The starting design is a 64-residue minibinder that lays its β-strands across the strands and neighbouring loops of a bacterial DUF2190 family protein.

Target sequence: MQYASFTTGTVVTNAAGTAEVGVVIPYRARIVEVRIVDFDGIAADNTDYVDSDVTGTTGYDSRAANQGALTADTSISLTVDPANAIVAAGGNLKFVVAKGGSGKATEAAVTWFVQPIN

Starting binder: ESEAERRVREALERAGLGRFQIFRSKKKDRRYYAAAYNDNYFYFVRLTISKNGVSLFFLFSLKL

Predicted structure:
Amino acid sequence: MQYASFTTGTVVTNAAGTAEVGVVIPYRARIVEVRIVDFDGIAADNTDYVDSDVTGTTGYDSRAANQGALTADTSISLTVDPANAIVAAGGNLKFVVAKGGSGKATEAAVTWFVQPIN
Amino acid sequence: ESEAERRVREALERAGLGRFQIFRSKKKDRRYYAAAYNDNYFYFVRLTISKNGVSLFFLFSLKL
């Protein structure tokens, strides 16, 4: 079975806030792997953190007690949530980023790898 | 299509990546990122435009 992929990018504000990007998937599919790359890097930090929701996954949280730091231009795999791994045709693959505290904006992309299903 | 986007597209094509989606960095001048493909692989690529041309740095790949 062949995988397809979908990629987005985003920028988070310096203040505590949210940014969201997404892509519409044209067919019903199972999410099988999801990778995030942060272009600036994210320090592990319980005050100046990134907390993201990513469709089909448990998300990414840069707080030191959670997933911690990302090195610039390096990817990690997010944990796929099997209860939310099926996406309907016309559904949104969303990447929602919240940033706590103050600090610089970050820029990241998420790529979903999927298996189309009937 | 901007001149910068054309140079980035041509660099991806010369590297054998005929299908791609390009993102201009919102934070770094002369920087692009691409989700790109050949035959059986996905590549995520950083592209930097300089006076010497466009350099490619492959961030990760995955067999499709």

Binder Phe42, Phe44, Phe60 and Leu62 cover a surface that includes target Val37, Phe39 and Phe113, while the binder loop at positions 25–28 meets target Asp40 and Glu107. All structures and binding effects here come from evaluating computer models, not from measurement.

## Mutant 1

The substitution p.Arg24Val replaces a strand arginine that only grazes target Glu107. In this binder, it is predicted to reduce binding sharply. The model finds no reliable placement, which so faint a contact does not explain.

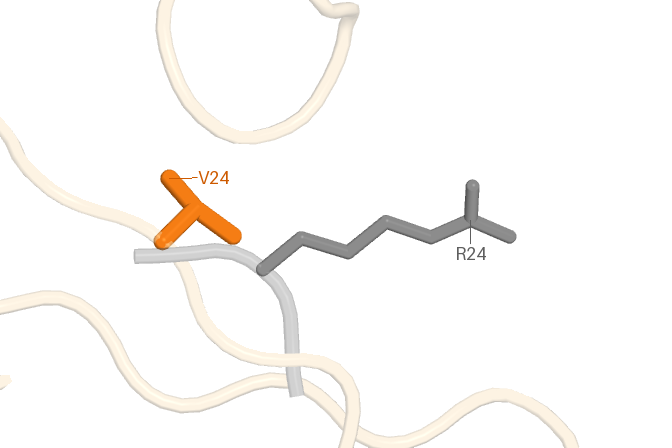
p.Arg24Val overlaid on the earlier pose, with the old side chain gray and the new orange; target residues, blue in close-ups, are too distant to draw. Throughout, dashed lines are the polar contacts of just the one model drawn; the description keeps to bonds found in a majority of the models.

## Mutant 2

Loop residue Lys26 rests against target Val11 and hydrogen-bonds through its backbone to target Glu107. Predicted affinity following p.Lys26Tyr turns out much lower. No dependable complex emerges; a neutral ring may suit this acidic neighbourhood poorly.

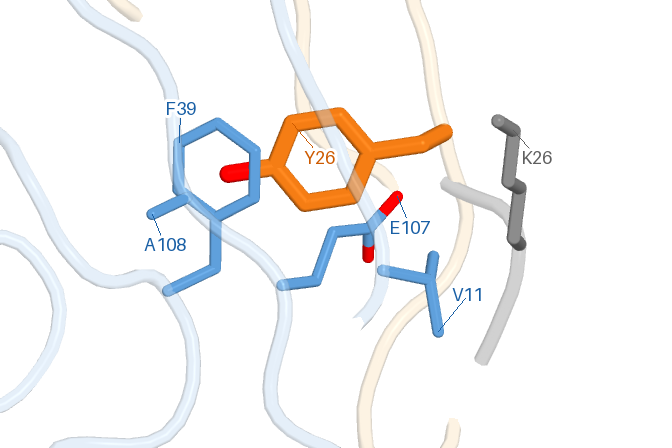
p.Lys26Tyr overlaid on the earlier pose, with target Val11, Phe39 and Glu107.

## Mutant 3

In p.Phe23Ser + p.Lys26Tyr + p.Tyr33Glu, the same lysine changes along with strand rings that touch target Thr7 and Thr8 (Phe23) and target Phe39 (Tyr33). The expectation is that binding weakens greatly. Placement is again uncertain, and since p.Lys26Tyr does that alone, the other substitutions cannot be judged.

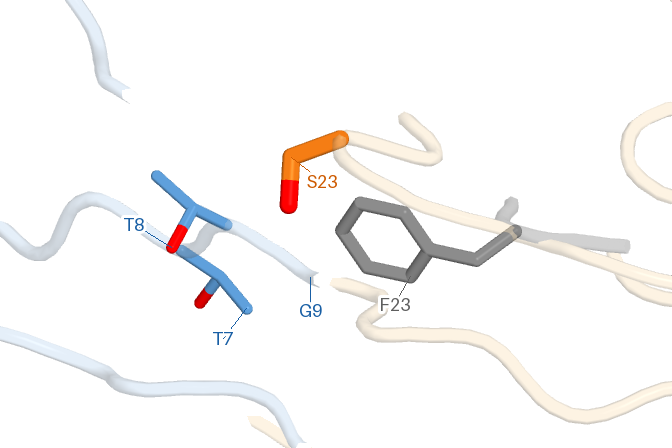
p.Phe23Ser overlaid on the earlier pose, with target Thr7, Thr8 and Gly9.

## Mutant 4

The substitution p.Lys26Asp reverses the charge beside target Val11 and Glu107. According to the prediction, the binder becomes worse at holding the target. The backbone hydrogen bond survives, but the new carboxylate lies near target Glu107 and probably repels it.

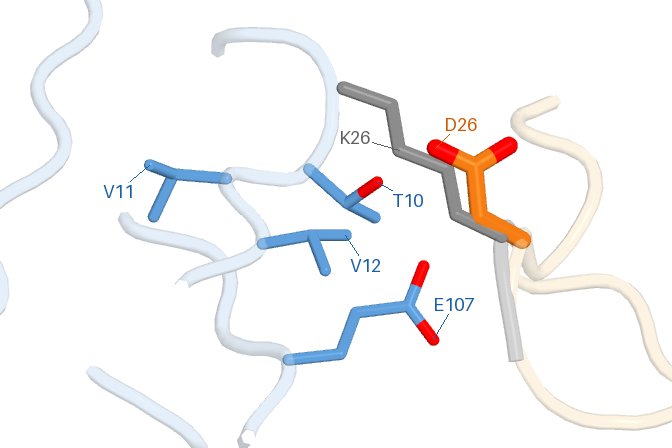
p.Lys26Asp with target Thr10, Val11, Val12 and Glu107.

## Mutant 5

Phe60, on the binder's fourth strand, contacts target Arg35, Val37, Ser75 and Phe113. Here p.Phe60Leu is predicted to reduce binding severely. The mutant cannot be placed with confidence, suggesting that this patch needs the broad phenyl ring as well as hydrophobicity.

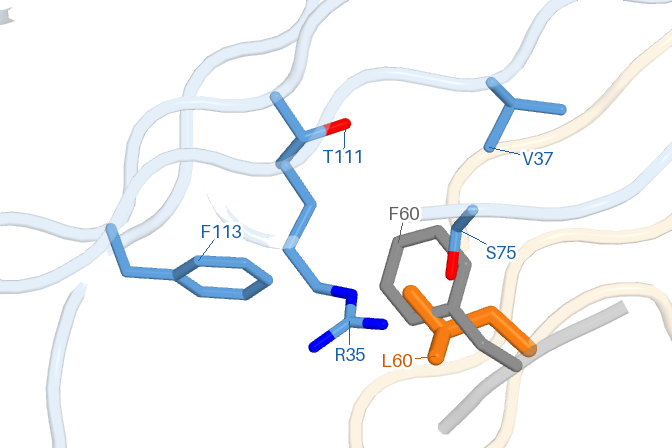
p.Phe60Leu with target Arg35, Val37, Ser75 and Phe113.

## Mutant 6

Further along that strand, Leu62 lies against target Tyr3, Glu33 and Phe113. Computed affinity following p.Leu62Lys turns out higher. Lysine keeps those contacts and adds a salt bridge to target Glu33: its methylenes probably stand in for leucine while its amine pairs with the acid. This becomes the best design so far.

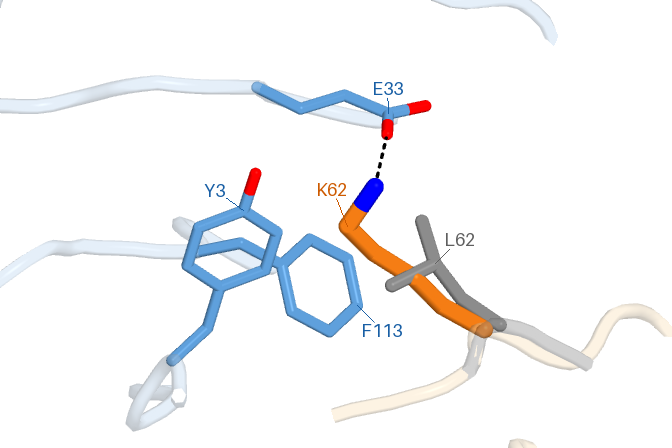
p.Leu62Lys with target Tyr3, Glu33 and Phe113.

## Mutant 7

The combination p.Lys28Arg + p.Phe42Leu + p.Lys62Gln alters a loop lysine bonded to target Asp40 and the Phe39 backbone, a ring touching target Ser5, Thr111 and Phe113, and the new partner of target Glu33. Binding is expected to weaken greatly. Arg28 keeps only its salt bridge, Leu42 touches only target Phe113, and Gln62 trades its salt bridge for a hydrogen bond. Thinner packing and lost charge pairing may both contribute.

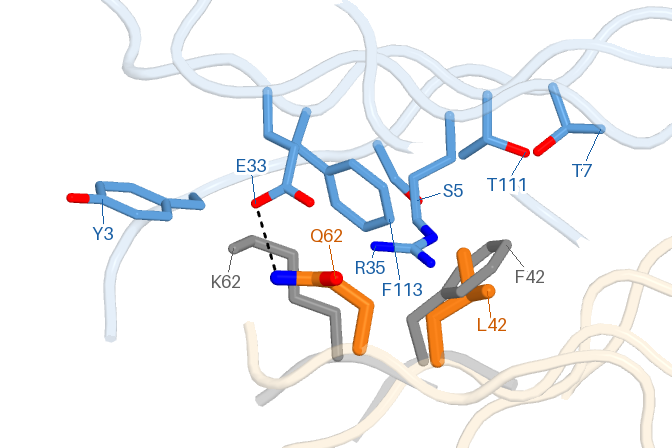
p.Lys62Gln and p.Phe42Leu with target Tyr3, Ser5, Glu33, Thr111 and Phe113.

## Mutant 8

In p.Phe23Tyr + p.Tyr37Val + p.Leu59Ile, the original strand residues respectively cover target Thr7 to Gly9, hydrogen-bond to target Ser5, and touch target Phe39 and Asp73. The prediction leaves the binder about as good at holding the target. Tyr23 keeps the ring's contacts, Ile59 touches target Val37 and Asp73, and the Ser5 bond disappears. New bonds from binder Arg31 and Tyr33 to target Asp73 may compensate. The mutant is not carried forward.

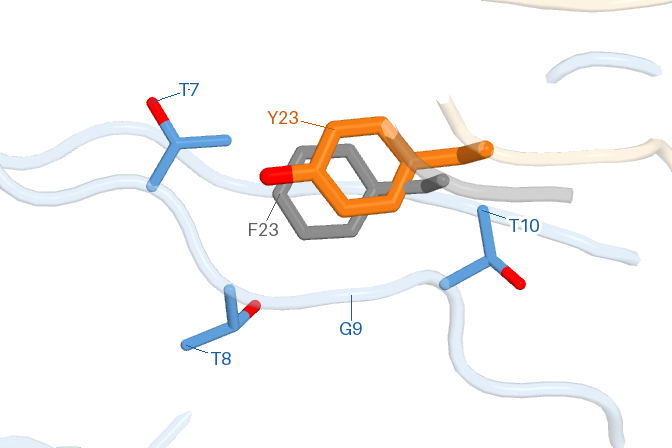
p.Phe23Tyr with target Thr7, Thr8, Gly9 and Thr10.

## Mutant 9

Before p.Lys26His + p.Lys28Tyr + p.Ala35Gln, Lys26 engages target Thr10, Val12 and Glu107, Lys28 bonds to target Phe39 and Asp40, and Ala35 touches target Thr7. Together, the substitutions are predicted to reduce binding. Gln35 gains hydrogen bonds to target Ser5 and Thr7, but His26 loses the Thr10 bond and Tyr28 offers Asp40 a hydrogen bond instead of a salt bridge. The loop's diminished positive charge is a plausible cause.

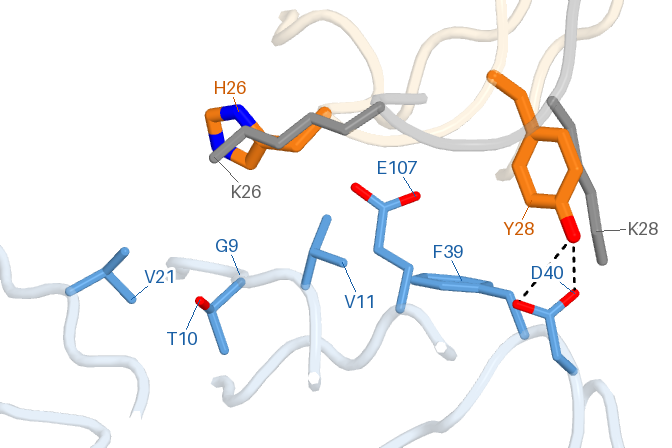
p.Lys26His and p.Lys28Tyr with target Thr10, Val11, Asp40 and Glu107.

## Mutant 10

Arg24 brushes target Thr10 and Glu107, Ala35 touches target Thr7, and terminal Leu64 contacts target Tyr3 and Phe113, pairing backbones with Tyr3. Modelled affinity following p.Arg24Gln + p.Ala35Asn + p.Leu64Asp turns out far lower. Asn35 hydrogen-bonds to Thr7 and Asp64 to the Tyr3 backbone, but Gln24 makes no lasting contact and binder Lys28 releases target Asp40. Losing leucine's cover of the aromatic rings may also matter.

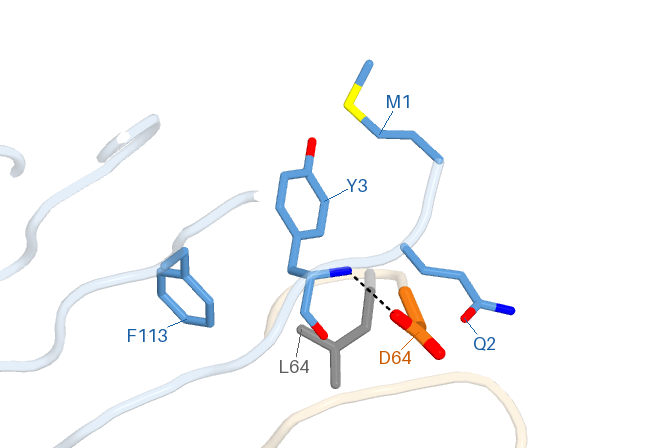
p.Leu64Asp with target Met1, Gln2, Tyr3 and Phe113.

## Mutant 11

The substitution p.Ser50Glu changes a loop residue with no persistent target contact. The expectation is that binding stays essentially unchanged. Glutamate also stays clear of the target, which probably explains the tolerance. Ser50 is retained.

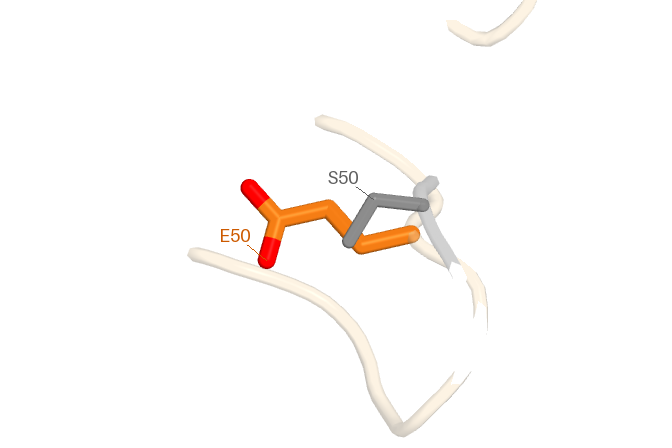
p.Ser50Glu, with no target residue near enough to draw.

## Mutant 12

In p.Ser25Lys + p.Lys26Arg + p.Tyr43Phe, the old serine hydrogen-bonds to target Glu107, the lysine engages target Thr10, Val12 and Glu107, and the tyrosine has no regular target partner. According to the prediction, the binder becomes better at holding the target. Lys25 lies against target Phe39 and forms salt bridges with Asp40 and Glu107, although binder Lys27 gives up Asp40. Arg26 leans on Glu107 and keeps its backbone bond; Phe43 remains uninvolved. Binder Gln21 gains a bond to target Thr7, and Arg31 and Tyr33 to target Asp73.

Bridging the acids is an attractive explanation, though no substitution is isolated. All three enter the best design so far.

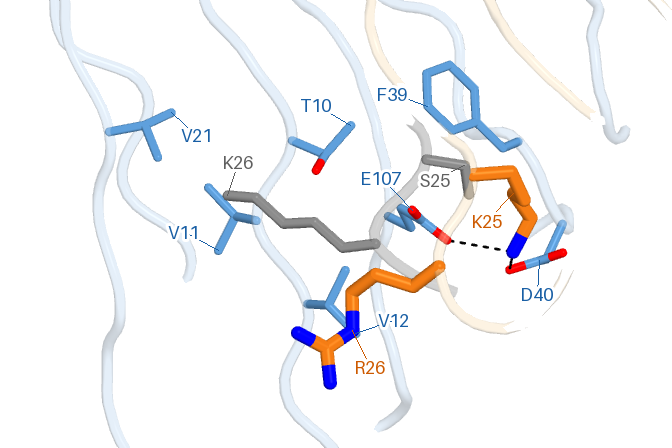
p.Lys26Arg and p.Ser25Lys with target Thr10, Val12, Phe39, Asp40 and Glu107.

## Mutant 13

The set p.Lys25Glu + p.Leu59His + p.Lys62Arg replaces that bridging lysine, a leucine against target Asp73, and the lysine paired with target Glu33. In this binder, it is predicted to reduce binding markedly. Arg62 preserves lysine's contacts and His59 hydrogen-bonds to the Asp73 backbone, but Glu25 disengages. Repulsion from target Asp40 and Glu107 seems the likeliest cause.

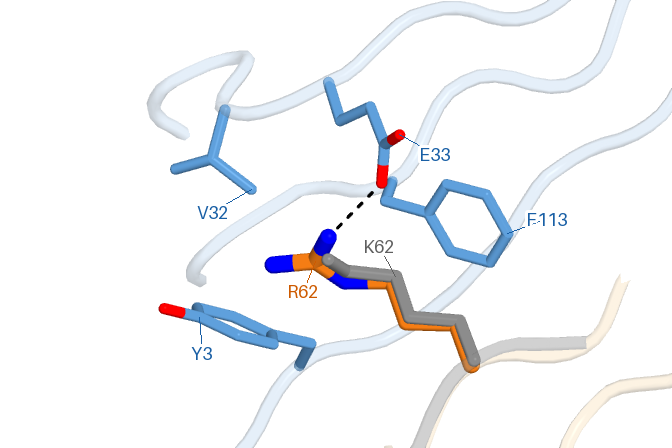
p.Lys62Arg with target Tyr3, Glu33 and Phe113.

## Mutant 14

Phe42 and Phe60 both contact target Phe113 and its surroundings, while strand residue Arg46 pairs with target Asp73. Predicted affinity following p.Phe42Leu + p.Arg46Lys + p.Phe60His turns out much lower. No trustworthy arrangement is found. This fits a need for the phenyl rings, although the substitutions cannot be separated.

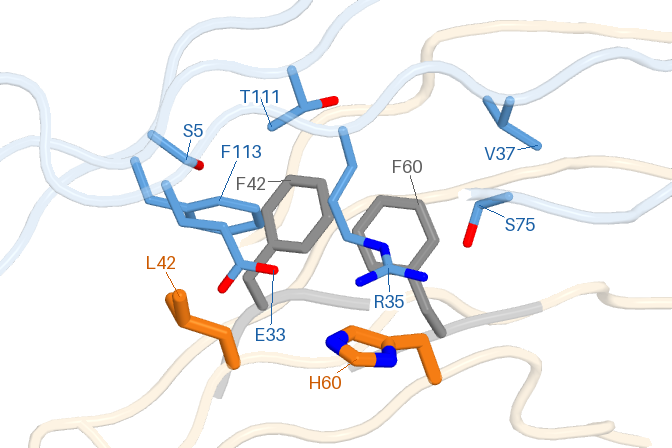
p.Phe60His and p.Phe42Leu with target Ser5, Arg35, Val37, Thr111 and Phe113.

## Mutant 15

In p.Arg24Met + p.Lys25Val + p.Tyr33Glu, the outgoing arginine skims target Glu107, the lysine bridges target Asp40 and Glu107, and the tyrosine touches target Phe39 and hydrogen-bonds to Asp73. Binding is expected to weaken drastically. The model settles on no convincing pose, perhaps because the binder loses positive charge and brings an acid toward target Asp73.

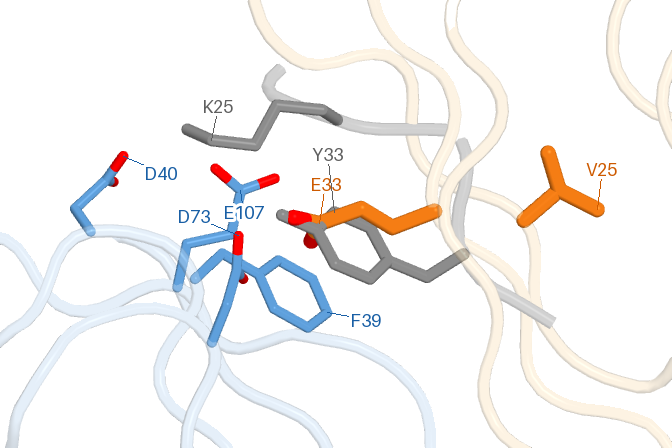
p.Lys25Val and p.Tyr33Glu overlaid on the earlier pose, with target Phe39, Asp40, Asp73 and Glu107.

## Mutant 16

The substitution p.Tyr33Trp enlarges the ring that meets target Phe39 and Asp73. The prediction makes the binder far worse at holding the target. Tryptophan keeps tyrosine's contacts, but binder Arg24 takes over target Phe39 and Asp40 from Lys25, and Gln21 loses its bond to target Thr7. The extra bulk may disturb its neighbours.

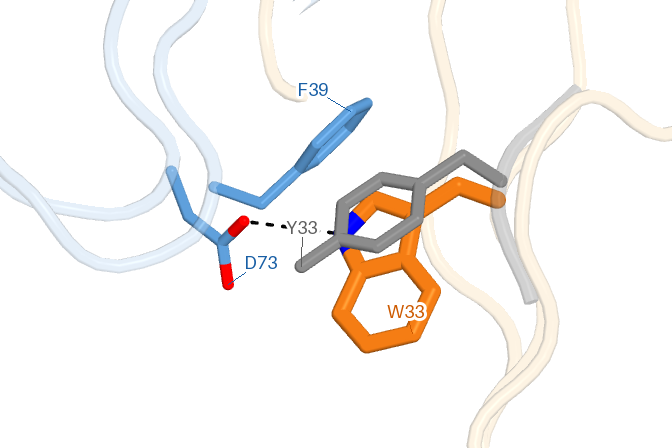
p.Tyr33Trp with target Phe39 and Asp73.

## Mutant 17

Arg24 lightly touches target Glu107, Arg26 holds it through packing and a backbone bond, and Lys63 grazes target Tyr3. Here p.Arg24Tyr + p.Arg26Val + p.Lys63Glu is predicted to reduce binding. All three replacements make only marginal contact, and the backbone bond disappears. A looser, less positive loop is a plausible reason.

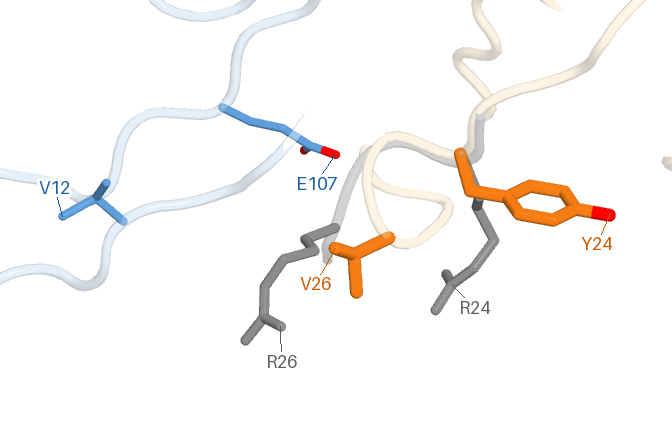
p.Arg26Val and p.Arg24Tyr with target Val12 and Glu107.

## Mutant 18

Phe23 covers target Thr7 to Gly9, Arg46 forms a salt bridge with target Asp73, and Leu59 rests against that aspartate. Computed affinity following p.Phe23Val + p.Arg46Tyr + p.Leu59Trp turns out far lower. Val23 shifts to target Thr10 and Phe39, and Trp59 spreads over target Val37, Asp73 and Thr74. Tyr46 loses contact, however, and binder Lys25 releases target Asp40. The added packing apparently cannot offset the rearrangement.

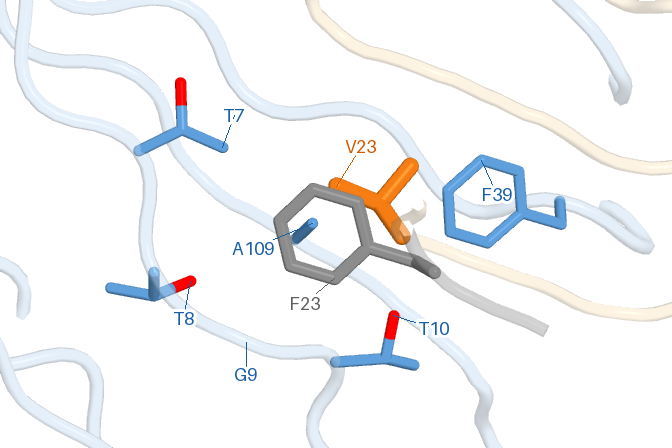
p.Phe23Val with target Thr7, Thr8, Gly9, Thr10 and Phe39.

## What the target favors

The best design overall is mutant 12, carrying p.Ser25Lys + p.Lys26Arg + p.Tyr43Phe + p.Leu62Lys. It is predicted to bind far better than the starting design, with a confidently modelled interface.

Final binder: ESEAERRVREALERAGLGRFQIFRKRKKDRRYYAAAYNDNYFFFVRLTISKNGVSLFFLFSKKL

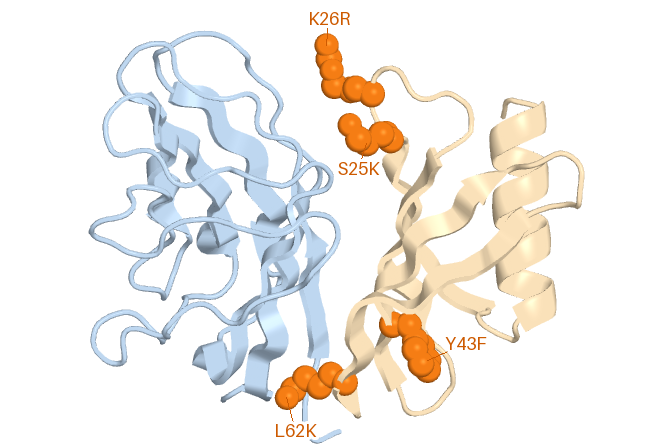
The final complex, with the target pale blue, the binder pale orange, and side chains that differ from the start as orange spheres.

The predictions favor a hydrophobic core bordered by positive charge. Binder Phe42, Phe44 and Phe60 cover the surface around target Val37, Phe39 and Phe113, with the clearest evidence for Phe60. Position 23 appears to suit phenylalanine or tyrosine over target Thr7 to Gly9, and Leu64 covers target Tyr3 and Phe113.

Around this core, the models favor long basic side chains: Lys62 at target Glu33, Lys25 and Arg26 near target Asp40 and Glu107, and Arg46 at target Asp73, alongside Tyr33. Arg24 is worth keeping despite its faint contact, since every mutant replacing it has weaker predicted binding.

The predictions argue against acidic residues or lost positive charge in the binder loop, leucine at position 60, and tryptophan at position 33. Extra hydrogen bonds do not appear to repay lost packing or salt bridges.